Researcher: Which surface of the target does the binder cover?

Modeller: The target is a bacterial helix-turn-helix domain protein. The binder, a nanobody, lies across several helices and adjoining loops, where hydrophobic side chains sit among charged and polar ones. The structures are computed, and every effect described comes from a prediction of the interface, with nothing measured.

Researcher: Here are the sequences, with the nanobody numbered sequentially along its chain.

Target: MTTHRKRTNTDVRAEKDALYADLERGALTLGQATRRMRKIIGVSQAEYATQILKIYPRVLMAIENDRGNPTLETLEKVAKPFGLKVAFVREKPETREGEQ

Starting nanobody: QVQLQESGGGLVQAGGSLRLSCTYSGQISRLTVFGWFRQAPGKERETVATILAVIGYPQYADAVKGRFTISRDNAKDTVYLEMNSLKPEDTAVYYCASRVIRPGQPPKYNWGQGTQVTVSS

Computed backbone of the complex, before any changes:
Amino acid sequence: MTTHRKRTNTDVRAEKDALYADLERGALTLGQATRRMRKIIGVSQAEYATQILKIYPRVLMAIENDRGNPTLETLEKVAKPFGLKVAFVREKPETREGEQ
Amino acid sequence: QVQLQESGGGLVQAGGSLRLSCTYSGQISRLTVFGWFRQAPGKERETVATILAVIGYPQYADAVKGRFTISRDNAKDTVYLEMNSLKPEDTAVYYCASRVIRPGQPPKYNWGQGTQVTVSS
């Protein structure tokens, strides 16, 4: 077929669906999920933080590395572009030894 | 280069509603941001609402939150601004605009021609 295909909005939909599926499985840390969101958009940490999330870039970097102590307000800002909320999930006490 | 054309402006009574449309043509990247801006006589042009094209994420100025909705219909190459509960202070020329997010550069907008919205008391 063509050798020079540009990424399209249909590629973004597939990437979003995969993200949501992984979130439903509990397969991602907050940092991993946040990085996936940024990669789906295709921006640097600096641009994502300043132009989309409205947080300091160092705060975003810490979140993506599963570090720091972000406020609830900051986590809500991270969740909002992808239609997510911050909430508790129940741990599955029967889940042991890699069961998922 | 993205071309933009607004429509839907007009005269409306306070408390009424109006929907602005902005048709666009040209190549849209993942990093394209569309926006609605407004300028009242004697005032600076101000942001009303923006939408990040790739994921449809909207952001609003405080003055319009809860009353205005920005959206994009990708099939029709159109960005909308639905304006409800209009007030006389919403009277302005409304501009559609687009830009591409770029690292380390100031925003450079492509502007439409503007459409007048007049809200009478």
């Amino acid at each position: 077929m063509t050798t020079h295909r540009k990424r399209t909005n249909t590629d973004v939909r597939a990437e979003k669906d995969a993200l949501y599926a992984d979130l439903e499985r509990g397969a991602l840390t907050l940092g991993q999920a946040t990085r996936r969101m940024r990669k789906i958009i295709g921006v640097s940490q600096a641009e994502y933080a300043t132009q989309i999330l409205k947080i300091y870039p160092r705060v975003l970097m810490a979140i993506e590395n599963d570090r720091g102590n972000p406020t609830l307000e900051t986590l809500e800002k991270v969740a909002k572009p992808f239609g997510l909320k911050v909430a508790f999930v129940r741990e599955k006490p029967e889940t042991r030894e890699g069961e998922q | 280069q993205v071309q933009l054309q607004e429509s839907g402006g007009g005269l409306v009574q306070a408390g009424g509603s109006l929907r602005l449309s902005c048709t666009y043509s040209g190549q849209i990247s993942r990093l394209t941001v569309f926006g609605w801006f407004r300028q009242a006589p004697g005032k600076e042009r101000e942001t009303v609402a923006t939408i990040l094209a790739v994921i449809g994420y909207p952001q609003y100025a405080d003055a319009v939150k809860g009353r205005f909705t920005i959206s994009r219909d990708n099939a029709k190459d159109t960005v909308y601004l639905e304006m409800n509960s209009l007030k006389p202070e919403d009277t302005a020329v409304y501009y559609c605009a687009s830009r591409v997010i770029r690292p380390g550069q100031p925003p450079k907008y492509n502007w439409g021609q503007g459409t007048q919205v007049t809200v009478s008391s």

Each mutant is compared with the parent sequence, the best so far. What happens with Q59F? The binder's Gln59, in CDR2, only grazes target Gln51, Ile52 and Lys54.

Modeller: The mutant ranks far lower, and no reliable binding arrangement emerges. A rigid aromatic ring may be hard to fit at this partly polar edge, though such light original contacts hardly explain so large a drop.

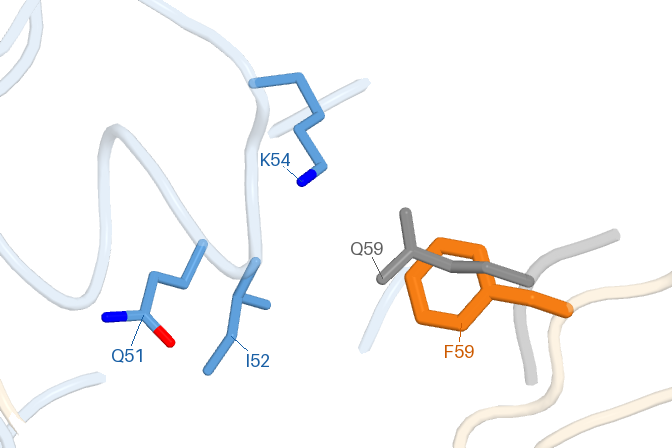
Q59F is shown near target Gln51, Ile52 and Lys54, with the old side chain gray, the new one orange and target residues blue. These views use one predicted model apiece and draw its polar contacts as dashes; the description keeps to bonds found in a majority of the models.

Researcher: What about R30L/P58T/P103R? In CDR1, Arg30 forms a salt bridge with target Glu15 and a hydrogen bond to the Ile40 backbone, while lying near the target's positive Arg7. Binder Pro58 has no consistent contact, and Pro103 in CDR3 brushes target Glu47.

Modeller: Predicted binding is stronger, and this becomes the parent sequence. Leu30 rests against target Arg7, Thr58 makes no lasting contact, and Arg103 lies against target Glu47 with a backbone hydrogen bond. Binder Leu31 also gains contact with target Ile41. Relief of charge repulsion and a positive residue beside Glu47 may outweigh the lost salt bridge, but the swaps cannot be credited separately.

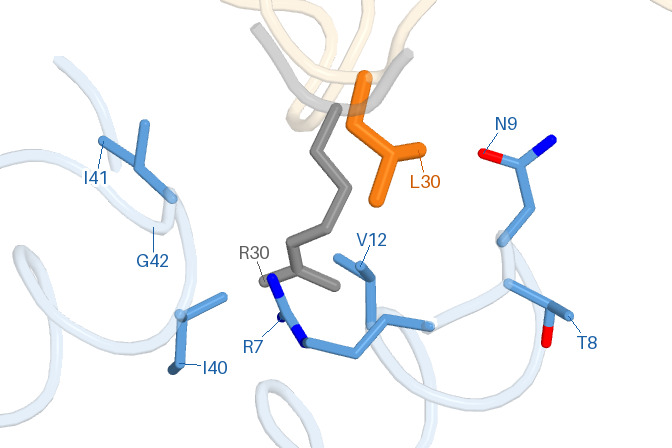
R30L is shown with nearby target residues, including Arg7, Val12, Ile40 and Ile41.

Researcher: And L52I/I101F/R103W? Binder Leu52 sits against target Ile41 and Ile52, binder Ile101 against target Glu47, Gln51 and Ile52, and binder Arg103 against Glu47.

Modeller: This one is expected to be a much weaker binder, and its placement is uncertain. Two large rings and a shifted branch point could crowd the surface around target Ile52, although any one swap might be responsible.

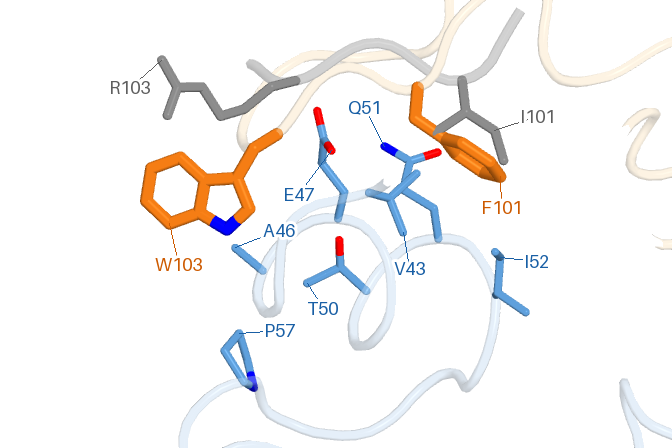
I101F and R103W are shown among target residues including Glu47, Gln51 and Ile52.

Researcher: How does R103I fare alone? The binder's arginine has both close contact and a backbone hydrogen bond with target Glu47.

Modeller: It ranks lower. Isoleucine keeps both interactions, so the contacts do not explain the difference. Losing a positive charge near the acidic glutamate is a plausible cause.

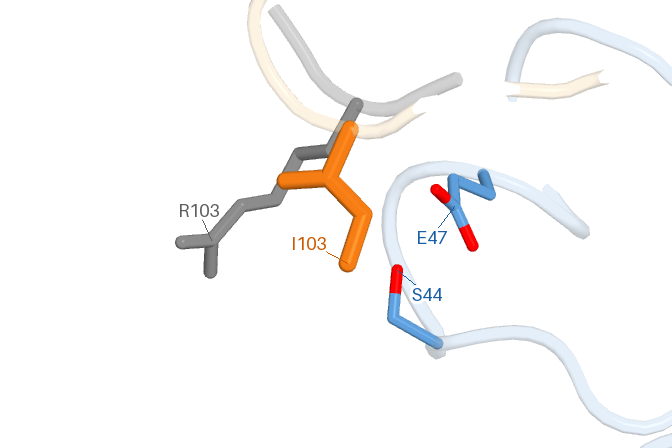
R103I is shown beside target Ser44 and Glu47.

Researcher: What does L31F do? Binder Leu31 nestles against target Ile41 and Val43.

Modeller: Predicted binding is much weaker, with no dependable fit to the target. Phenylalanine is also hydrophobic, so its broad, flat shape is the likelier problem against these small branched side chains.

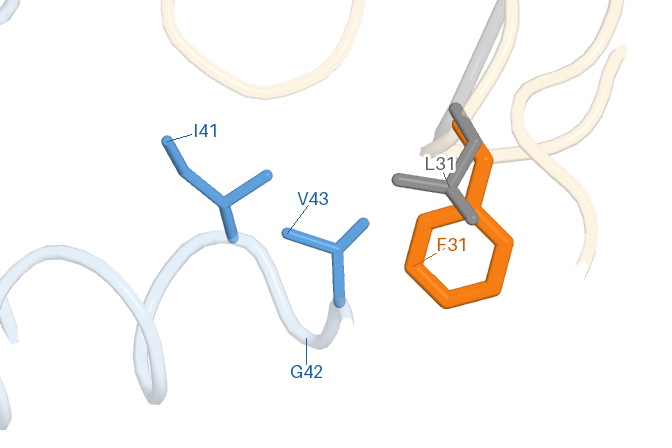
L31F is shown with target Ile41, Gly42 and Val43.

Researcher: Take L52V, where the binder's leucine spans target Ile41 and Ile52.

Modeller: The mutant is expected to be a weaker binder. Valine holds neither contact consistently. It is one carbon smaller and branches nearer the backbone, so it probably cannot reach the two isoleucines.

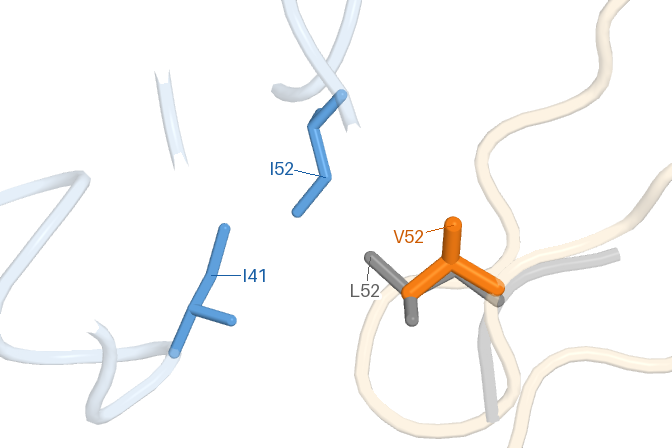
L52V is shown with target Ile41 and Ile52.

Researcher: How about R99L/I101T/R103K, all in CDR3? Arg99 hydrogen-bonds to target Gln51, Ile101 touches target Glu47, Gln51 and Ile52, and Arg103 meets target Glu47.

Modeller: The ranking falls steeply, and the prediction settles on no convincing complex. Leucine cannot make a side-chain hydrogen bond, threonine offers less hydrophobic surface, and lysine keeps the charge in a different shape. Which of these matters is unresolved.

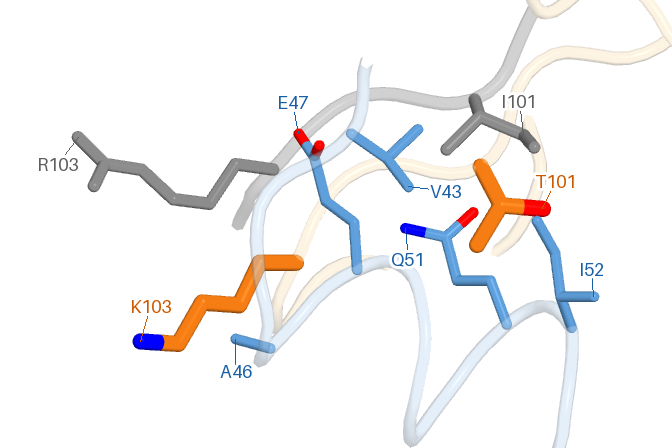
I101T and R103K are laid onto the parent sequence's pose, near target residues including Glu47, Gln51 and Ile52.

Researcher: What follows from L30Y? Binder Leu30 leans on target Arg7.

Modeller: Predicted binding is weaker. Tyrosine still touches Arg7, but over in CDR3, binder Arg102 loses its backbone hydrogen bond to target Gln51. The larger ring may shift how the whole nanobody sits.

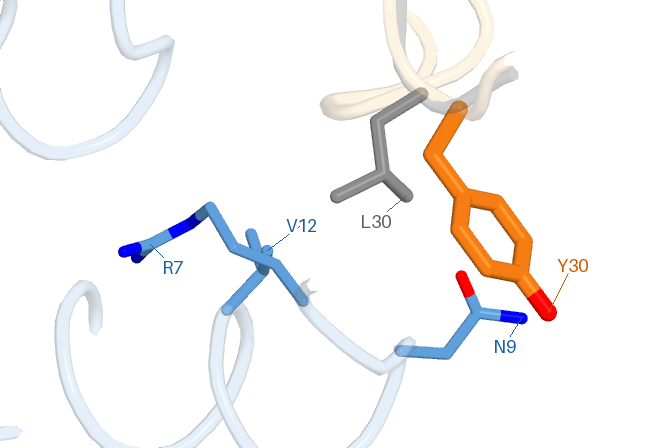
L30Y is shown near target Arg7, Asn9 and Val12.

Researcher: And V54P/Y57D/R102K? Binder Val54 contacts target Val12 and Ile41, binder Tyr57 covers target Ile52, Lys80 and Pro81, and binder Arg102 has that backbone bond to Gln51.

Modeller: It ranks far lower, and its contacts cannot be read reliably. Proline may distort CDR2, while aspartate replaces a broad ring with a small charged group beside hydrophobic residues. Both are plausible costs, though neither is separated from the lysine swap.

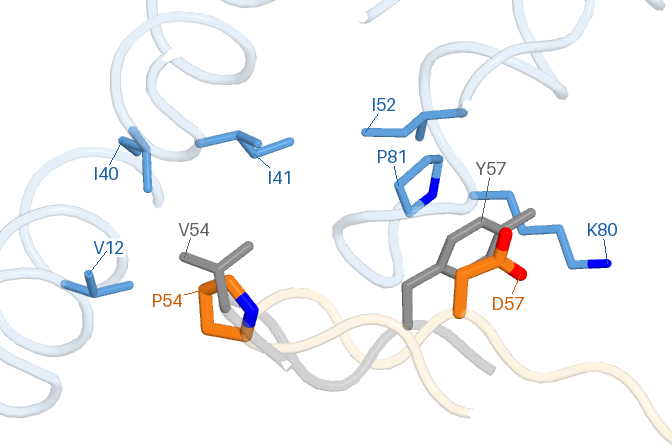
V54P and Y57D are shown with target residues including Val12, Ile41, Ile52, Lys80 and Pro81.

Researcher: Consider L30M/L52A/R102Q. The binder's Leu30 touches target Arg7, its Leu52 touches target Ile41 and Ile52, and its Arg102 bonds to target Gln51.

Modeller: A much weaker binder is expected, with no well-defined position on the target. Since valine already seems too short at binder position 52, alanine is a natural suspect, but the other swaps may contribute.

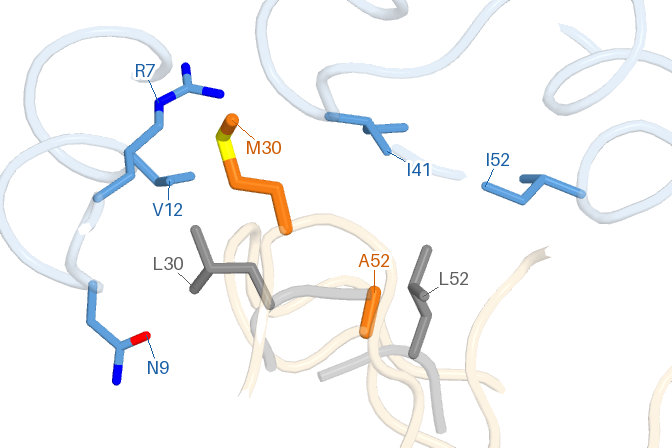
L30M and L52A are shown with target residues including Arg7, Ile41 and Ile52.

Researcher: What about L30F/I55L/Y57W? Binder Leu30 meets target Arg7, binder Ile55 fits against target Ile41, Pro81 and Phe82, and binder Tyr57 lies over target Ile52, Lys80 and Pro81.

Modeller: Predicted binding is far weaker, and the docking is unclear. All three positions keep substantial nonpolar surface, which suggests a problem of shape, without showing where.

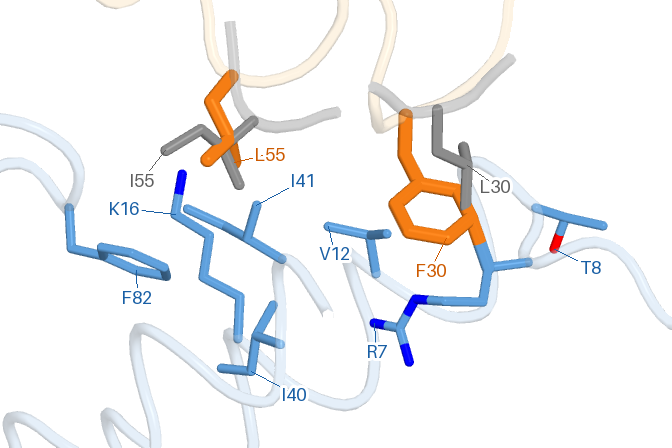
I55L and L30F are shown with target residues including Arg7, Ile40, Ile41 and Phe82.

Researcher: And Y57W by itself, replacing the binder's ring over target Ile52, Lys80 and Pro81?

Modeller: It ranks about the same, so the parent sequence stays. Tryptophan covers the same residues, although binder Leu52 loses touch with target Ile52. Either ring seems to suit this patch. The preceding mutant's drop therefore probably involves L30F, I55L or the combination.

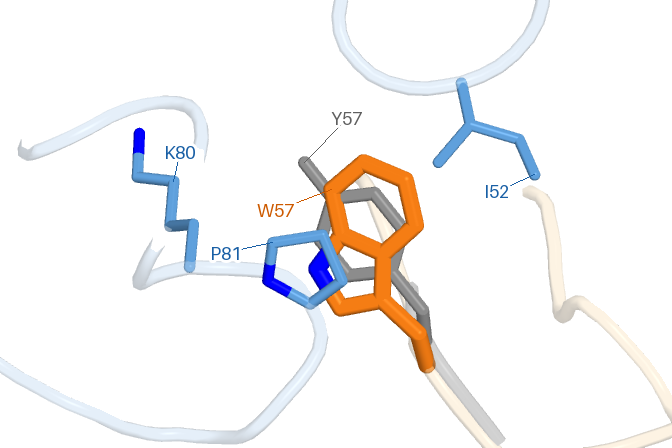
Y57W is shown against target Ile52, Lys80 and Pro81.

Researcher: What happens with A53V? The binder's Ala53, in CDR2, has no regular contact with the target.

Modeller: The mutant ranks higher and becomes the parent sequence. Valine makes no regular contact either, so the contacts offer no explanation. It might steady the loop that presents binder Leu52, Val54 and Ile55.

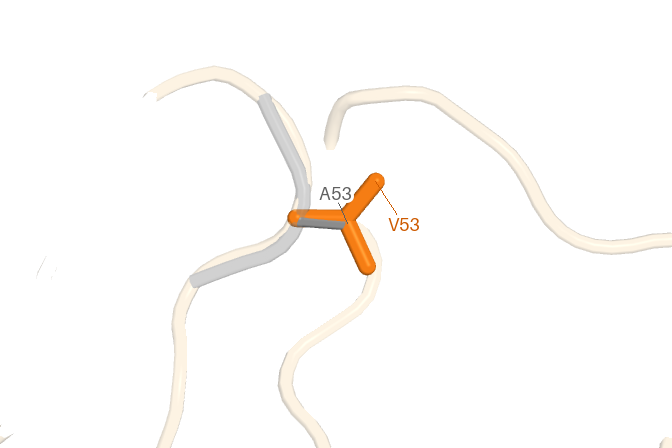
A53V is shown, with no target residue close enough to be drawn.

Researcher: How does R99Y fare? Binder Arg99 hydrogen-bonds to target Gln51.

Modeller: It is expected to be a stronger binder and is carried forward as the parent sequence. Tyrosine only skims Gln51, but binder Ile101 regains contact with that residue. The backbone hydrogen bond to target Glu47 now comes from binder Gly104 instead of Arg103. The benefit may lie in a reseating of CDR3.

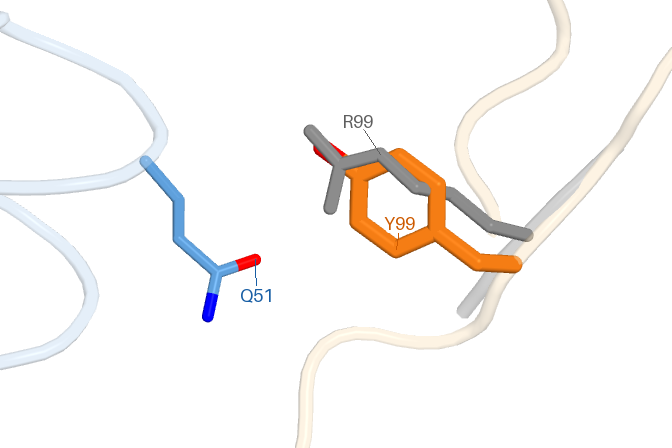
R99Y is shown beside target Gln51.

Researcher: And L31I, at the binder leucine that touches target Ile41 and Val43?

Modeller: Predicted binding is weaker. Isoleucine keeps Ile41 but misses Val43. Binder Ile101 also loses target Gln51, and Gly104 loses its bond to target Glu47. Along with the phenylalanine result, this suggests that leucine's particular shape matters here.

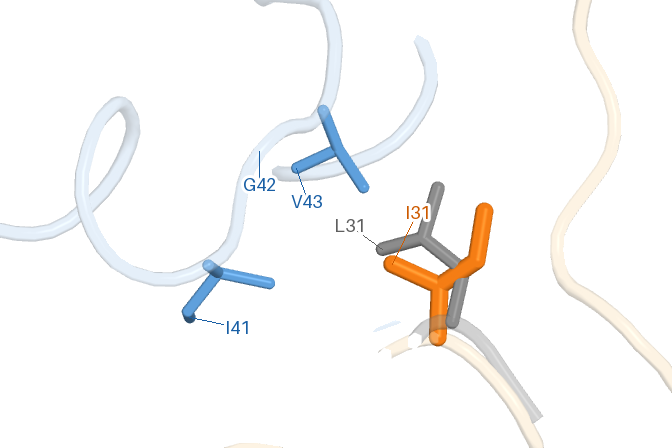
L31I is shown with target Ile41, Gly42 and Val43.

Researcher: What about V53A/R103P/Q105S? Binder Val53 stays off the target, Arg103 now only brushes target Ser44 and Glu47, and Gln105 lightly touches target Gln51.

Modeller: This mutant ranks much lower. Pro103 rests on target Glu47, while Ala53 and Ser105 make no consistent contact. Binder Arg102 recovers its backbone bond to target Gln51, but the contacts of Ile101 with Gln51 and Gly104 with Glu47 disappear. Undoing the favorable A53V probably contributes, and proline may reshape CDR3, though the effects cannot be separated.

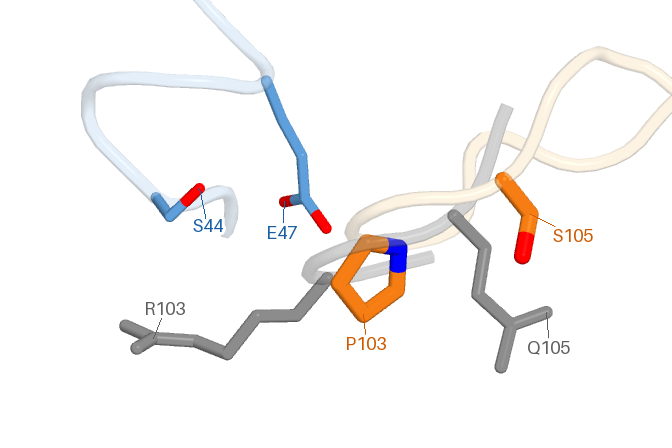
R103P and Q105S are shown near target Ser44 and Glu47.

Researcher: Which design is best overall?

Modeller: The one carrying R30L/A53V/P58T/R99Y/P103R. It ranks far higher than the start, and its predicted interface has moderate confidence.

Final nanobody: QVQLQESGGGLVQAGGSLRLSCTYSGQISLLTVFGWFRQAPGKERETVATILVVIGYTQYADAVKGRFTISRDNAKDTVYLEMNSLKPEDTAVYYCASYVIRRGQPPKYNWGQGTQVTVSS

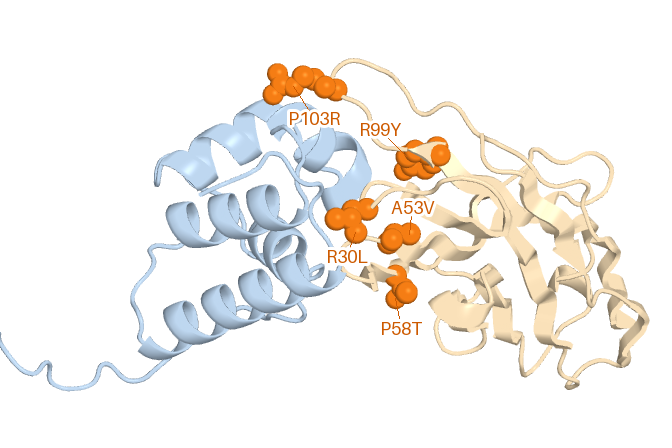
The final complex is shown with the target pale blue, the binder pale orange and the side chains that differ from the start as orange spheres.

Researcher: So what does this target want from a binder?

Modeller: The predictions favor closely fitted hydrophobic side chains around target Ile41 and Ile52. That means leucine at binder positions 31 and 52, where other hydrophobic shapes fare worse. Binder Val54 and Ile55 extend the patch to target Val12, Pro81 and Phe82, though neither is swapped alone. Tyrosine or tryptophan suits binder position 57, over target Lys80 and Pro81, and leucine does better than tyrosine at binder position 30, against target Arg7.

Around target Glu47 and Gln51, they favor a CDR3 with Tyr99, Ile101 lying against the surface, Arg103 nearby and a backbone hydrogen bond from Gly104. Valine is preferred to alanine at binder position 53, despite not touching the target. Binder Lys65 remains near target Lys80, a possible repulsion that no mutant tests. The predictions argue against phenylalanine at binder positions 31 and 59, shortening Leu52, and trading Arg103 for isoleucine.